The target is a MerR family transcriptional regulator from Verrucomicrobiaceae, possibly a single domain of it.

Target sequence: MSRSTESLSISPAATGADEIFDLDAAAELSGMHPEMILEFCRAHVVALRHQEDSPQFDNRGIHRLRLIETLRHDRGMSLRSIRFVVELMERLDTAETELRTLRERVR

Starting antibody Fv, numbered sequentially along each chain: VH: QVKLVESGGGVVQPGRSLRLSCEASGFTFSDYAMHWVRQAPGKGLEWVAVILALLGTIYYADSVKGRFTISRDNSKNTVFMQMDSLRAEDTAVYYCHRGPYWDKDASDYWGQGTLVTVSS VL: DIQMTQSPSTLSASVGDRVTITCRASQSIRKVLAWYQQKAGKAPKLLIYKASSLQSGVPSRFSGSGSETDFTLTISSLQPDDVATYYCQQDLIHRRTFGQGTKVEIK

Computed backbone of the complex, before any changes:
């Protein structure tokens, strides 16, 4: 059973992976302005859990948004460079998952 | 060091068109959403339109939808607003605005404004 | 669209007075609210973002509070330099709306 928080405060990381965050919570937890969050979602760089008009995020989504803010502020990266890096990370994750699946098949 | 300079305002008759420009300098223009905000004489602020940075997604206020078109040219550091089918109600000072972001560097910048007067 | 209603429309106070301006949103915007100051003949200037975060360079006598639908801008000790019109603005979603403004004057 998910224990979604009603506030912007997050329960300790030991809570379940089923936590769902709305756009307001995502903006608060990431420090990213809602406009920018939505644009990264439309660019398919941050996965939405649900409806376009009521976007929802899980912990992986929040982590991704925090990474993007870190790259933007600490590394001074442009939005287009950040988009490129994150797209490469997604491709890498996909390839690693496919490789793991293939390895398990030949066991 | 950040600078926004609007141009293209003037006096026109109802039903005519004007094109506003806002030239930006002092920051990486392509990383920022750009807004138009207007203020009729003696009245409050009214948001008009935005064009977002990454994908160029556009939103308009209902009062101008279908008549105004916002666009940007990142190679010229310029945001535009084509205003068609102008009405007396569109008379205002039009501000170019780089909207606030939520960090120390997300400074809020406005141009000086350009006056559009729509009258017979 | 989310409607923003400010009160009062005009406020007259003495130097040193505590001044309070309220803003109500027609639906929840959580804490995604900004306050702007506009002096006569000038472009607006951001004072507060995220309902309560003070923008760099803004005097500490300015503060913001509230969440969801009800928000307050407070000037703890009114100064002559604070004569201006104040606007709240919601910026939660891609569309923005301003309140109608509150003109602050010195008695």
């Amino acid at each position: 059973m998910s224990r979604s928080t009603e506030s912007l405060s997050i329960s300790p990381a030991a809570t379940g992976a089923d936590e769902i965050f709305d756009l307001d919570a995502a903006a608060e937890l990431s420090g990213m302005h809602p406009e920018m969050i939505l644009e990264f979602c439309r660019a398919h760089v941050v996965a939405l859990r649900h409806q376009e008009d009521s976007p929802q995020f899980d912990n992986r989504g929040i982590h991704r948004l925090r990474l993007i803010e870190t790259l933007r502020h600490d590394r001074g990266m442009s939005l287009r460079s950040i988009r490129f890096v994150v797209e490469l990370m997604e491709r890498l994750d996909t390839a690693e998952t496919e490789l793991r699946t293939l390895r398990e098949r030949v066991r | 060091q950040v600078k926004l300079v609007e141009s293209g305002g003037g006096v026109v008759q109802p039903g005519r068109s004007l094109r506003l420009s806002c030239e930006a300098s002092g920051f990486t223009f392509s990383d920022y959403a750009m807004h138009w905000v207007r203020q009729a004489p003696g009245k409050g602020l009214e948001w008009v339109a935005v064009i977002l940075a990454l994908l160029g997604t556009i939103y308009y206020a209902d009062s101008v939808k279908g008549r105004f078109t916002i666009s940007r040219d990142n190679s010229k550091n310029t945001v535009f607003m084509q205003m068609d089918s102008l009405r007396a109600e569109d008379t205002a000072v039009y501000y170019c605005h780089r909207g606030p972001y939520w960090d120390k560097d997300a400074s809020d910048y406005w141009g000086q404004g350009t006056l559009v007067t729509v009258s017979s | 669209d989310i409607q923003m209603t400010q009160s009062p429309s005009t406020l007259s106070a003495s130097v040193g007075d505590r001044v309070t301006i309220t803003c109500r949103a027609s639906q929840s915007i959580r804490k995604v609210l900004a306050w702007y100051q506009q002096k006569a003949g000038k472009a607006p200037k951001l004072l507060i973002y995220k309902a309560s975060s003070l923008q760099s360079g803004v005097p500490s006598r300015f503060s913001g509070s509230g969440s969801e639908t009800d928000f307050t801008l407070t000037i703890s000790s009114l100064q002559p330099d604070d004569v201006a019109t104040y606007y709240c603005q919601q910026d939660l979603i891609h569309r923005r709306t301003f309140g109608q403004g509150t003109k602050v004057e010195i008695k």

All structures and binding effects here were computed rather than measured, and they may be mistaken.

## Candidate 1: VH A53I

In the starting design, the first template, VH A53 in CDR-H2 hydrogen-bonded through its backbone to target E39. Replacing it with isoleucine made a far poorer predicted binder. No reliable pose emerged, so we can only infer that a bulky, branched side chain fits badly in this loop.

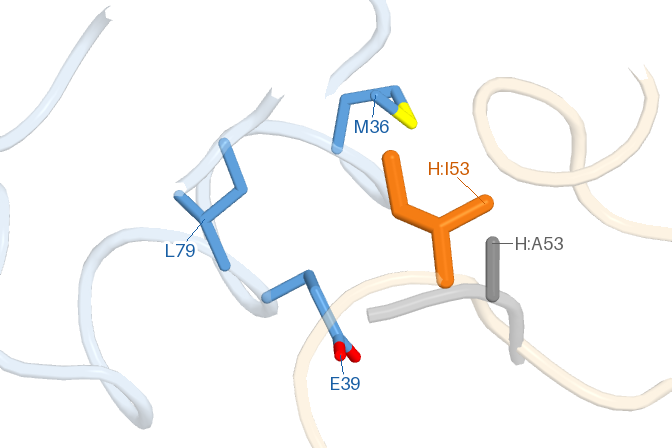
VH A53I near target M36, E39 and L79, with the old side chain gray, the new one orange and target residues blue. Only one of the repeated predictions is pictured each time, with dashes for its possible hydrogen bonds; the text follows the consensus of the predictions, so the two can differ.

## Candidate 2: VH A33P + VH W102M + VL L92I

VH A33 grazed target E35, VH W102 packed against target A27, H33 and P34, and VL L92 lay against target D24. Computed binding went down. VH M102 settled against target M36 and R72, while VH P33 and VL I92 had no lasting contact. Losing the broad tryptophan ring may have mattered, but the three effects could not be separated.

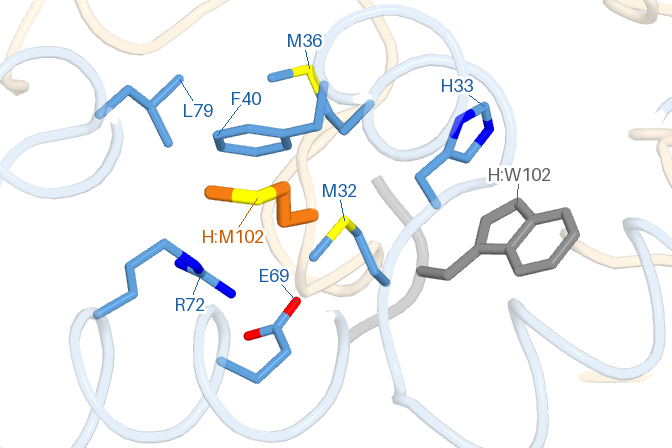
VH W102M near target H33, M36 and R72, with the old binder laid onto the new pose.

## Candidate 3: VH L54R

VH L54 in CDR-H2 hydrogen-bonded through its backbone to target E39 and packed against target E39, F40, L79 and R83. Predicted affinity fell sharply, and the complex could not be modelled with confidence. Arginine probably suits this site poorly because it brings a charge to the hydrophobic F40 and L79, close to the positive R83.

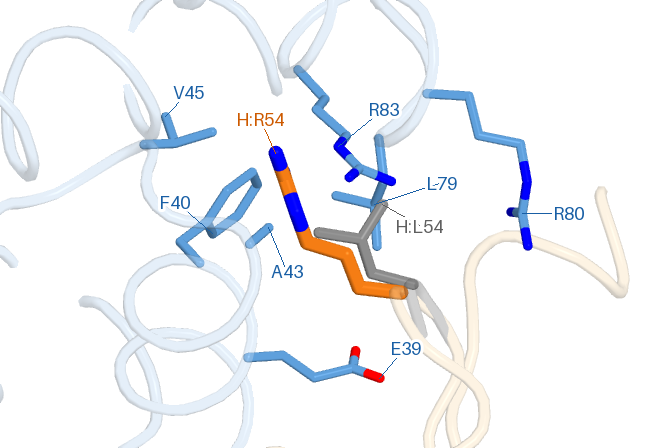
VH L54R near target E39, F40, L79 and R83, with the variant laid onto the earlier design's pose.

## Candidate 4: VL R30L

VL R30 in CDR-L1 formed salt bridges with target D22 and D24. The mutation was computed to be unfavorable. Leucine still touched D24 but could not pair with either charge, the likely cost. New contacts from VH T57 to target E39 and VL V32 to target H33 did not compensate, and VH L54 lost its hydrogen bond to E39.

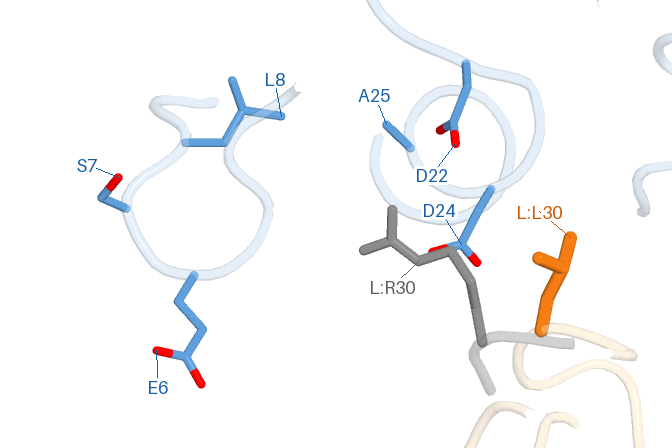
VL R30L beside target D22 and D24.

## Candidate 5: VH L52N

VH L52 in CDR-H2 rested against target E35 and E39. The asparagine version was a poorer predicted binder. It kept that packing and added a hydrogen bond to E35, but hydrogen bonding to E39 shifted from VH L54 to VH T57, and VH D103 lost target R72 and H73. These wider changes may have outweighed the local gain.

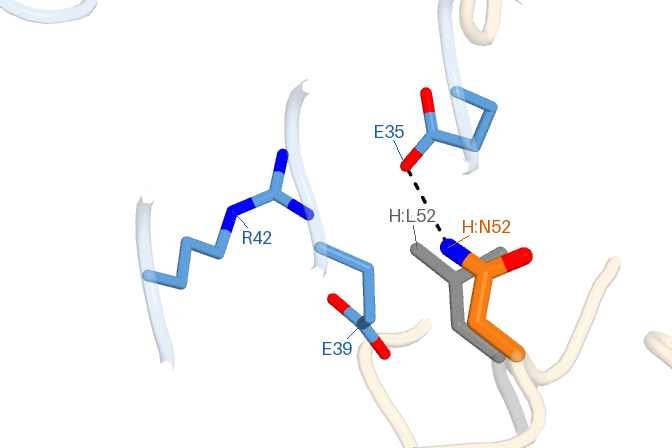
VH L52N beside target E35, E39 and R42.

## Candidate 6: VH D103Y

VH D103 in CDR-H3 made a salt bridge with target R72 and touched target H73. Predicted affinity rose, and this candidate became the template.

The tyrosine packed against target G31, M32 and H33, and its backbone hydrogen-bonded to that of G31. VH Y101 gained a similar backbone bond with target H33, while VH W102 moved from target A27, H33 and P34 toward M36 and E69. Seating CDR-H3 along this target loop was apparently worth more than the salt bridge.

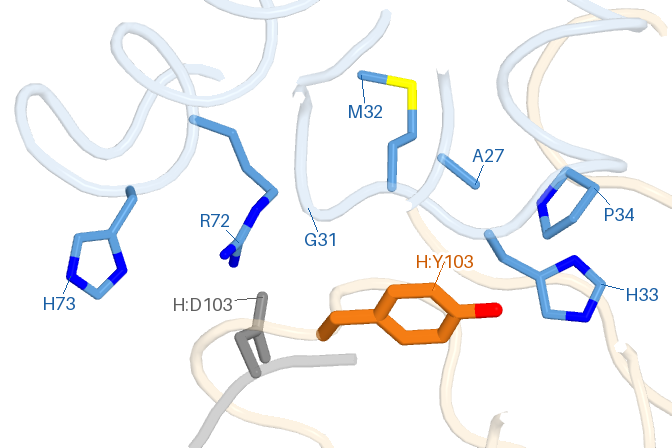
VH D103Y with target G31, M32, H33, R72 and H73.

## Candidate 7: VH A33P

In the new template, VH A33 in CDR-H1 had no lasting contact with the target. Proline was predicted to stabilize the complex and was carried forward.

Its ring packed against target M36, a good hydrophobic match, and may also have stiffened the loop. VH Y101 gained a hydrogen bond to target E35, VL R30 a salt bridge to target D24, and VL I93 contact with target P34, although VH L52 left E35. Candidate 2 had contained the same proline, so either its companions or the earlier template may have hidden the benefit.

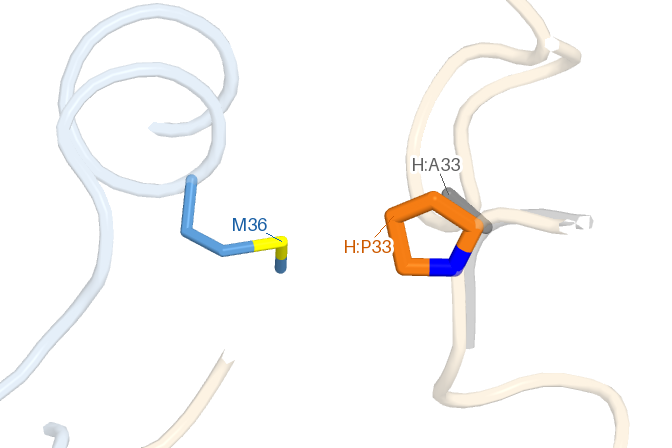
VH A33P beside target M36.

## Candidate 8: VH Y32F + VH L52A + VH Y59G

VH Y32 brushed target R72, VH L52 packed on target E39, and VH Y59 hydrogen-bonded to target R42. Computed binding was essentially unchanged, and the template stayed. VH A52 still reached E39, while VH F32 and G59 made no steady contact. VH G56 gained a backbone bond to E39 and VH T57 packed on R42, perhaps offsetting the losses.

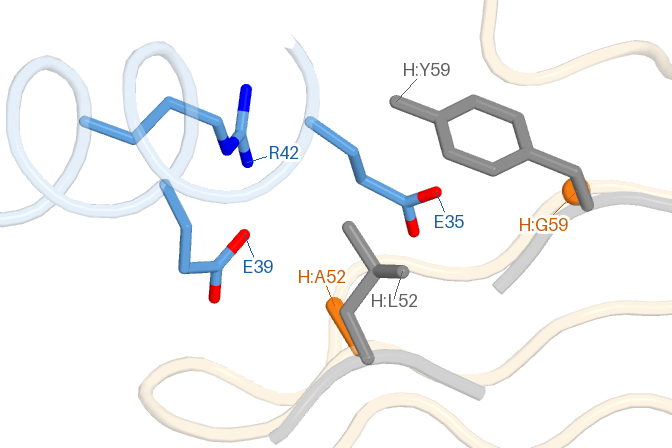
VH L52A + VH Y59G near target E35, E39 and R42.

## Candidate 9: VH L52K + VH W102Y + VL I93Y

VH L52 touched target E39, VH W102 lay across target M32, M36, R72 and L79, and VL I93 packed against target P34, E35 and L38. Together the mutations were computed to be strongly unfavorable.

VH K52 gained a salt bridge to E35, but VH Y102 kept only M36 and R72, and VL Y93 made no steady contact. VH Y101 also lost its bond to E35. Reduced hydrophobic packing is a plausible cause, though no single mutation can be blamed.

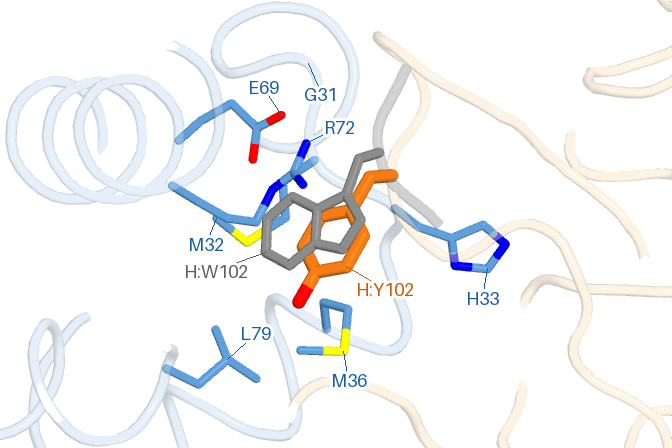
VH W102Y with target M32, M36, R72 and L79.

## Candidate 10: VH L52T + VH W102I + VH D105G

Here VH L52, on target E39, and VH W102, on target M32, M36, R72 and L79, changed along with VH D105, which formed a salt bridge with R72. Computed binding dropped steeply.

VH T52 hydrogen-bonded to E39, but VH I102 touched only target H73, and VH G105 had no lasting partner. Hydrogen bonds from VH T57, Y59 and Y101 also disappeared. CDR-H3 had probably lost much of its hold around R72.

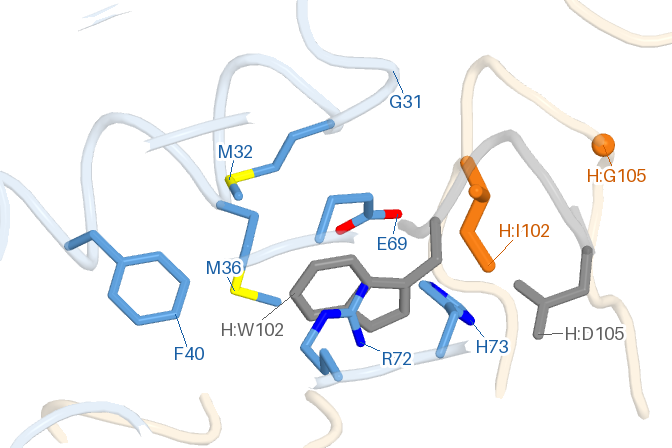
VH W102I + VH D105G with target M32, M36, R72 and H73.

## Candidate 11: VH D31H + VH L54S + VH D105P

VH D31 packed against target S78 and L79 and hydrogen-bonded to the L79 backbone. VH L54 contacted target E39, F40 and L79, and VH D105 paired with target R72. The result was a much poorer predicted binder, with no trustworthy pose to inspect. Serine would cover little of the hydrophobic patch and proline cannot form a salt bridge, but either explanation is conjecture.

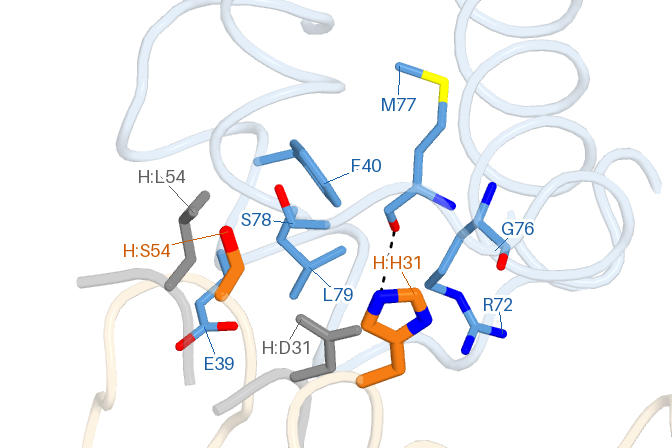
VH L54S + VH D31H near target E39, F40, S78 and L79.

## Candidate 12: VH L55Y + VH Y59D + VL D91H

VH L55 packed against target E39, R42 and A43, with a backbone bond to E39. VH Y59 hydrogen-bonded to R42, and VL D91 to target H33. The combination was predicted to destabilize the complex severely. Its pose was too uncertain to show why, though tyrosine might be too large for the leucine's place on the helix.

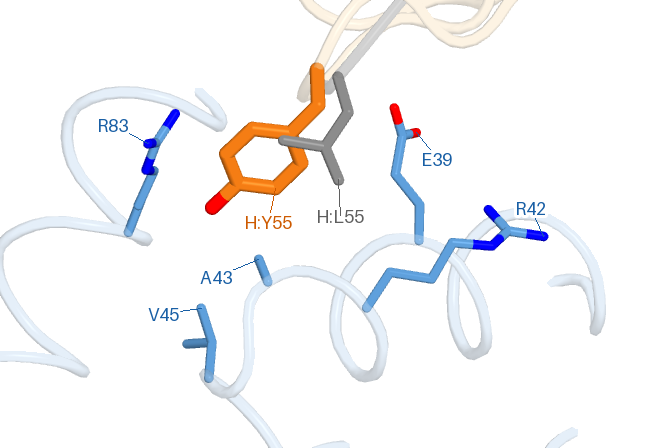
VH L55Y near target E39, R42 and A43.

## Candidate 13: VH L52Q

The template's VH L52 packed against target E39. With glutamine there, predicted affinity held about level, and the template was kept. The new side chain stayed on E39 and hydrogen-bonded to target E35, while VH L54 lost its bond to E39. As with asparagine in candidate 5, an extra hydrogen bond brought no net gain, perhaps because the loop gave up another.

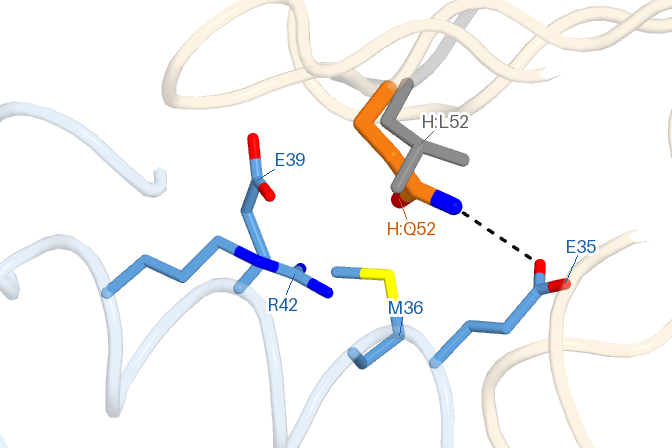
VH L52Q beside target E35 and E39.

## Candidate 14: VL R96P

VL R96 in CDR-L3 formed a salt bridge with target E35. Proline left computed binding much as it was, and was not adopted. It made no steady contact, and VH Y59, VH Y101 and VL I93 each lost an interaction too. The contacts do not explain this tolerance, but the salt bridge seemed dispensable.

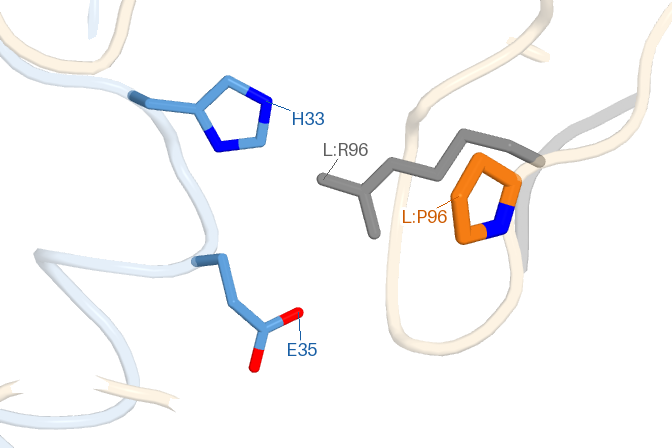
VL R96P near target H33 and E35.

## Candidate 15: VH P33Q + VH K104G + VL I93V

VH P33 packed on target M36, VH K104 on target H73, and VL I93 on target P34, E35 and L38. Predicted affinity fell a long way.

VL V93 kept the same partners, but VH Q33 only skimmed target H33 and E35, and VH G104 lost H73. VH Y101 also lost its packing on H33 and its bond to E35. This points toward the VH mutations, consistent with proline's benefit in candidate 7, without isolating either.

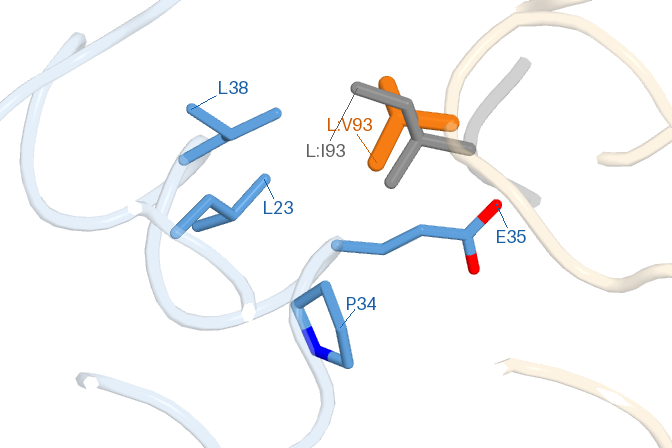
VL I93V with target P34, E35 and L38.

## Candidate 16: VH Y59F

VH Y59 in CDR-H2 hydrogen-bonded to target R42. Removing its hydroxyl was computed to be roughly neutral, so the template remained. Phenylalanine had no lasting contact, VH L52 regained target E35, and VL H94 lost a backbone bond to E35. Taken with candidate 8, this suggested that the bond to R42 contributed little.

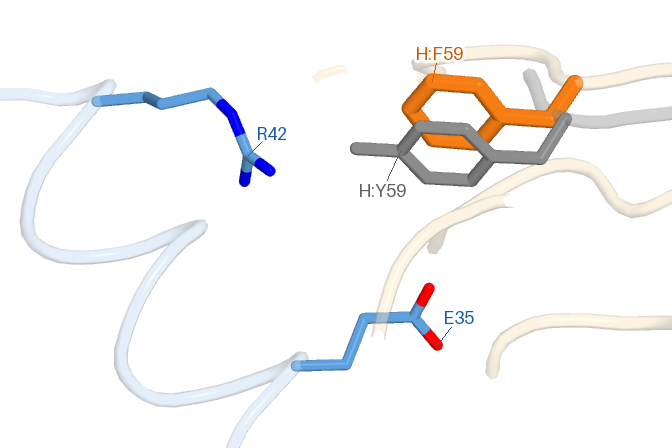
VH Y59F near target E35 and R42.

## Candidate 17: VH D31Q + VH G56K + VL V32Y

VH D31 lay against target S78 and L79 and bonded to the L79 backbone. VH G56 grazed target E39, and VL V32 grazed target D24. Computed binding went up, and all three mutations were kept.

VH Q31 hydrogen-bonded to the backbone of target R72 and M77 and packed on R72 and L79. VL Y32 hydrogen-bonded to D24 and packed on D24 and target P34, while VH K56 still hardly reached E39. VL K31 gained a salt bridge with target E28, although VH Y59 and VL D91 each lost a hydrogen bond. The longer reach of glutamine and tyrosine plausibly helped, but neither was tested alone.

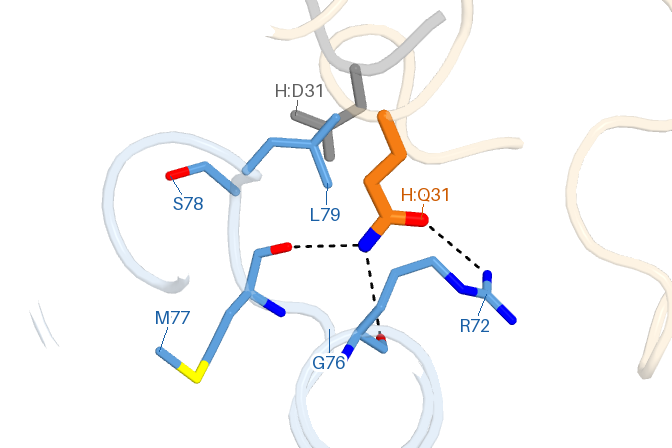
VH D31Q with target R72, M77, S78 and L79.

## The resulting design

Candidate 17 was the best overall, carrying VH D31Q + VH A33P + VH G56K + VH D103Y + VL V32Y. It was a far better predicted binder than the starting design, with a confidently modelled interface.

Final sequences: VH: QVKLVESGGGVVQPGRSLRLSCEASGFTFSQYPMHWVRQAPGKGLEWVAVILALLKTIYYADSVKGRFTISRDNSKNTVFMQMDSLRAEDTAVYYCHRGPYWYKDASDYWGQGTLVTVSS VL: DIQMTQSPSTLSASVGDRVTITCRASQSIRKYLAWYQQKAGKAPKLLIYKASSLQSGVPSRFSGSGSETDFTLTISSLQPDDVATYYCQQDLIHRRTFGQGTKVEIK

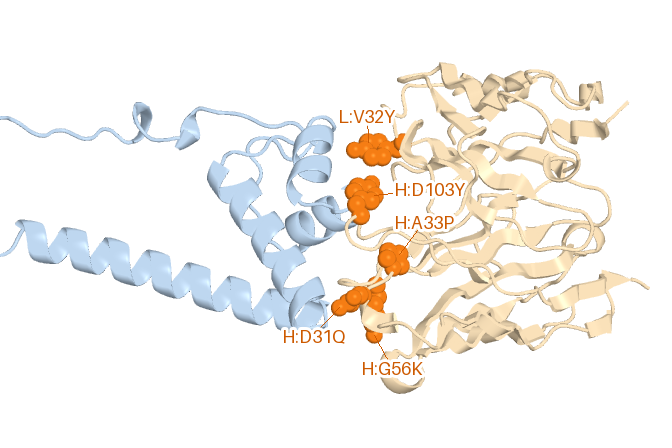
The whole final complex, with the target pale blue, the binder pale orange and side chains that differ from the start as orange spheres.

## What the predictions favor

At the center, the predictions favor aromatic residues at VH 101 to 103, with backbone hydrogen bonds to target G31 and H33. Tyrosine at VH 103 and proline at VH 33, against target M36, each improved predicted binding as a single mutation. Tryptophan at VH 102 covers target M32, M36, R72 and L79, and every replacement fared worse, though always alongside other mutations.

In CDR-H2, they favor a small VH 53 and leucines at VH 54 and 55, whose backbones bond to target E39 while their side chains cover target F40, L79 and A43. On the light chain, they favor positive residues facing target D22, D24 and E28, with VL R30 the best supported. VH Q31, VL Y32 and an aliphatic VL 93 fit the modelled interface, on less direct evidence.

The predictions argue against branched bulk at VH 53, arginine at VH 54 and losing the charge at VL 30. Polar contacts alone were a poor guide: new ones at VH 52 came with no predicted gain, and those of VH Y59 and VL R96 could be removed at little computed cost.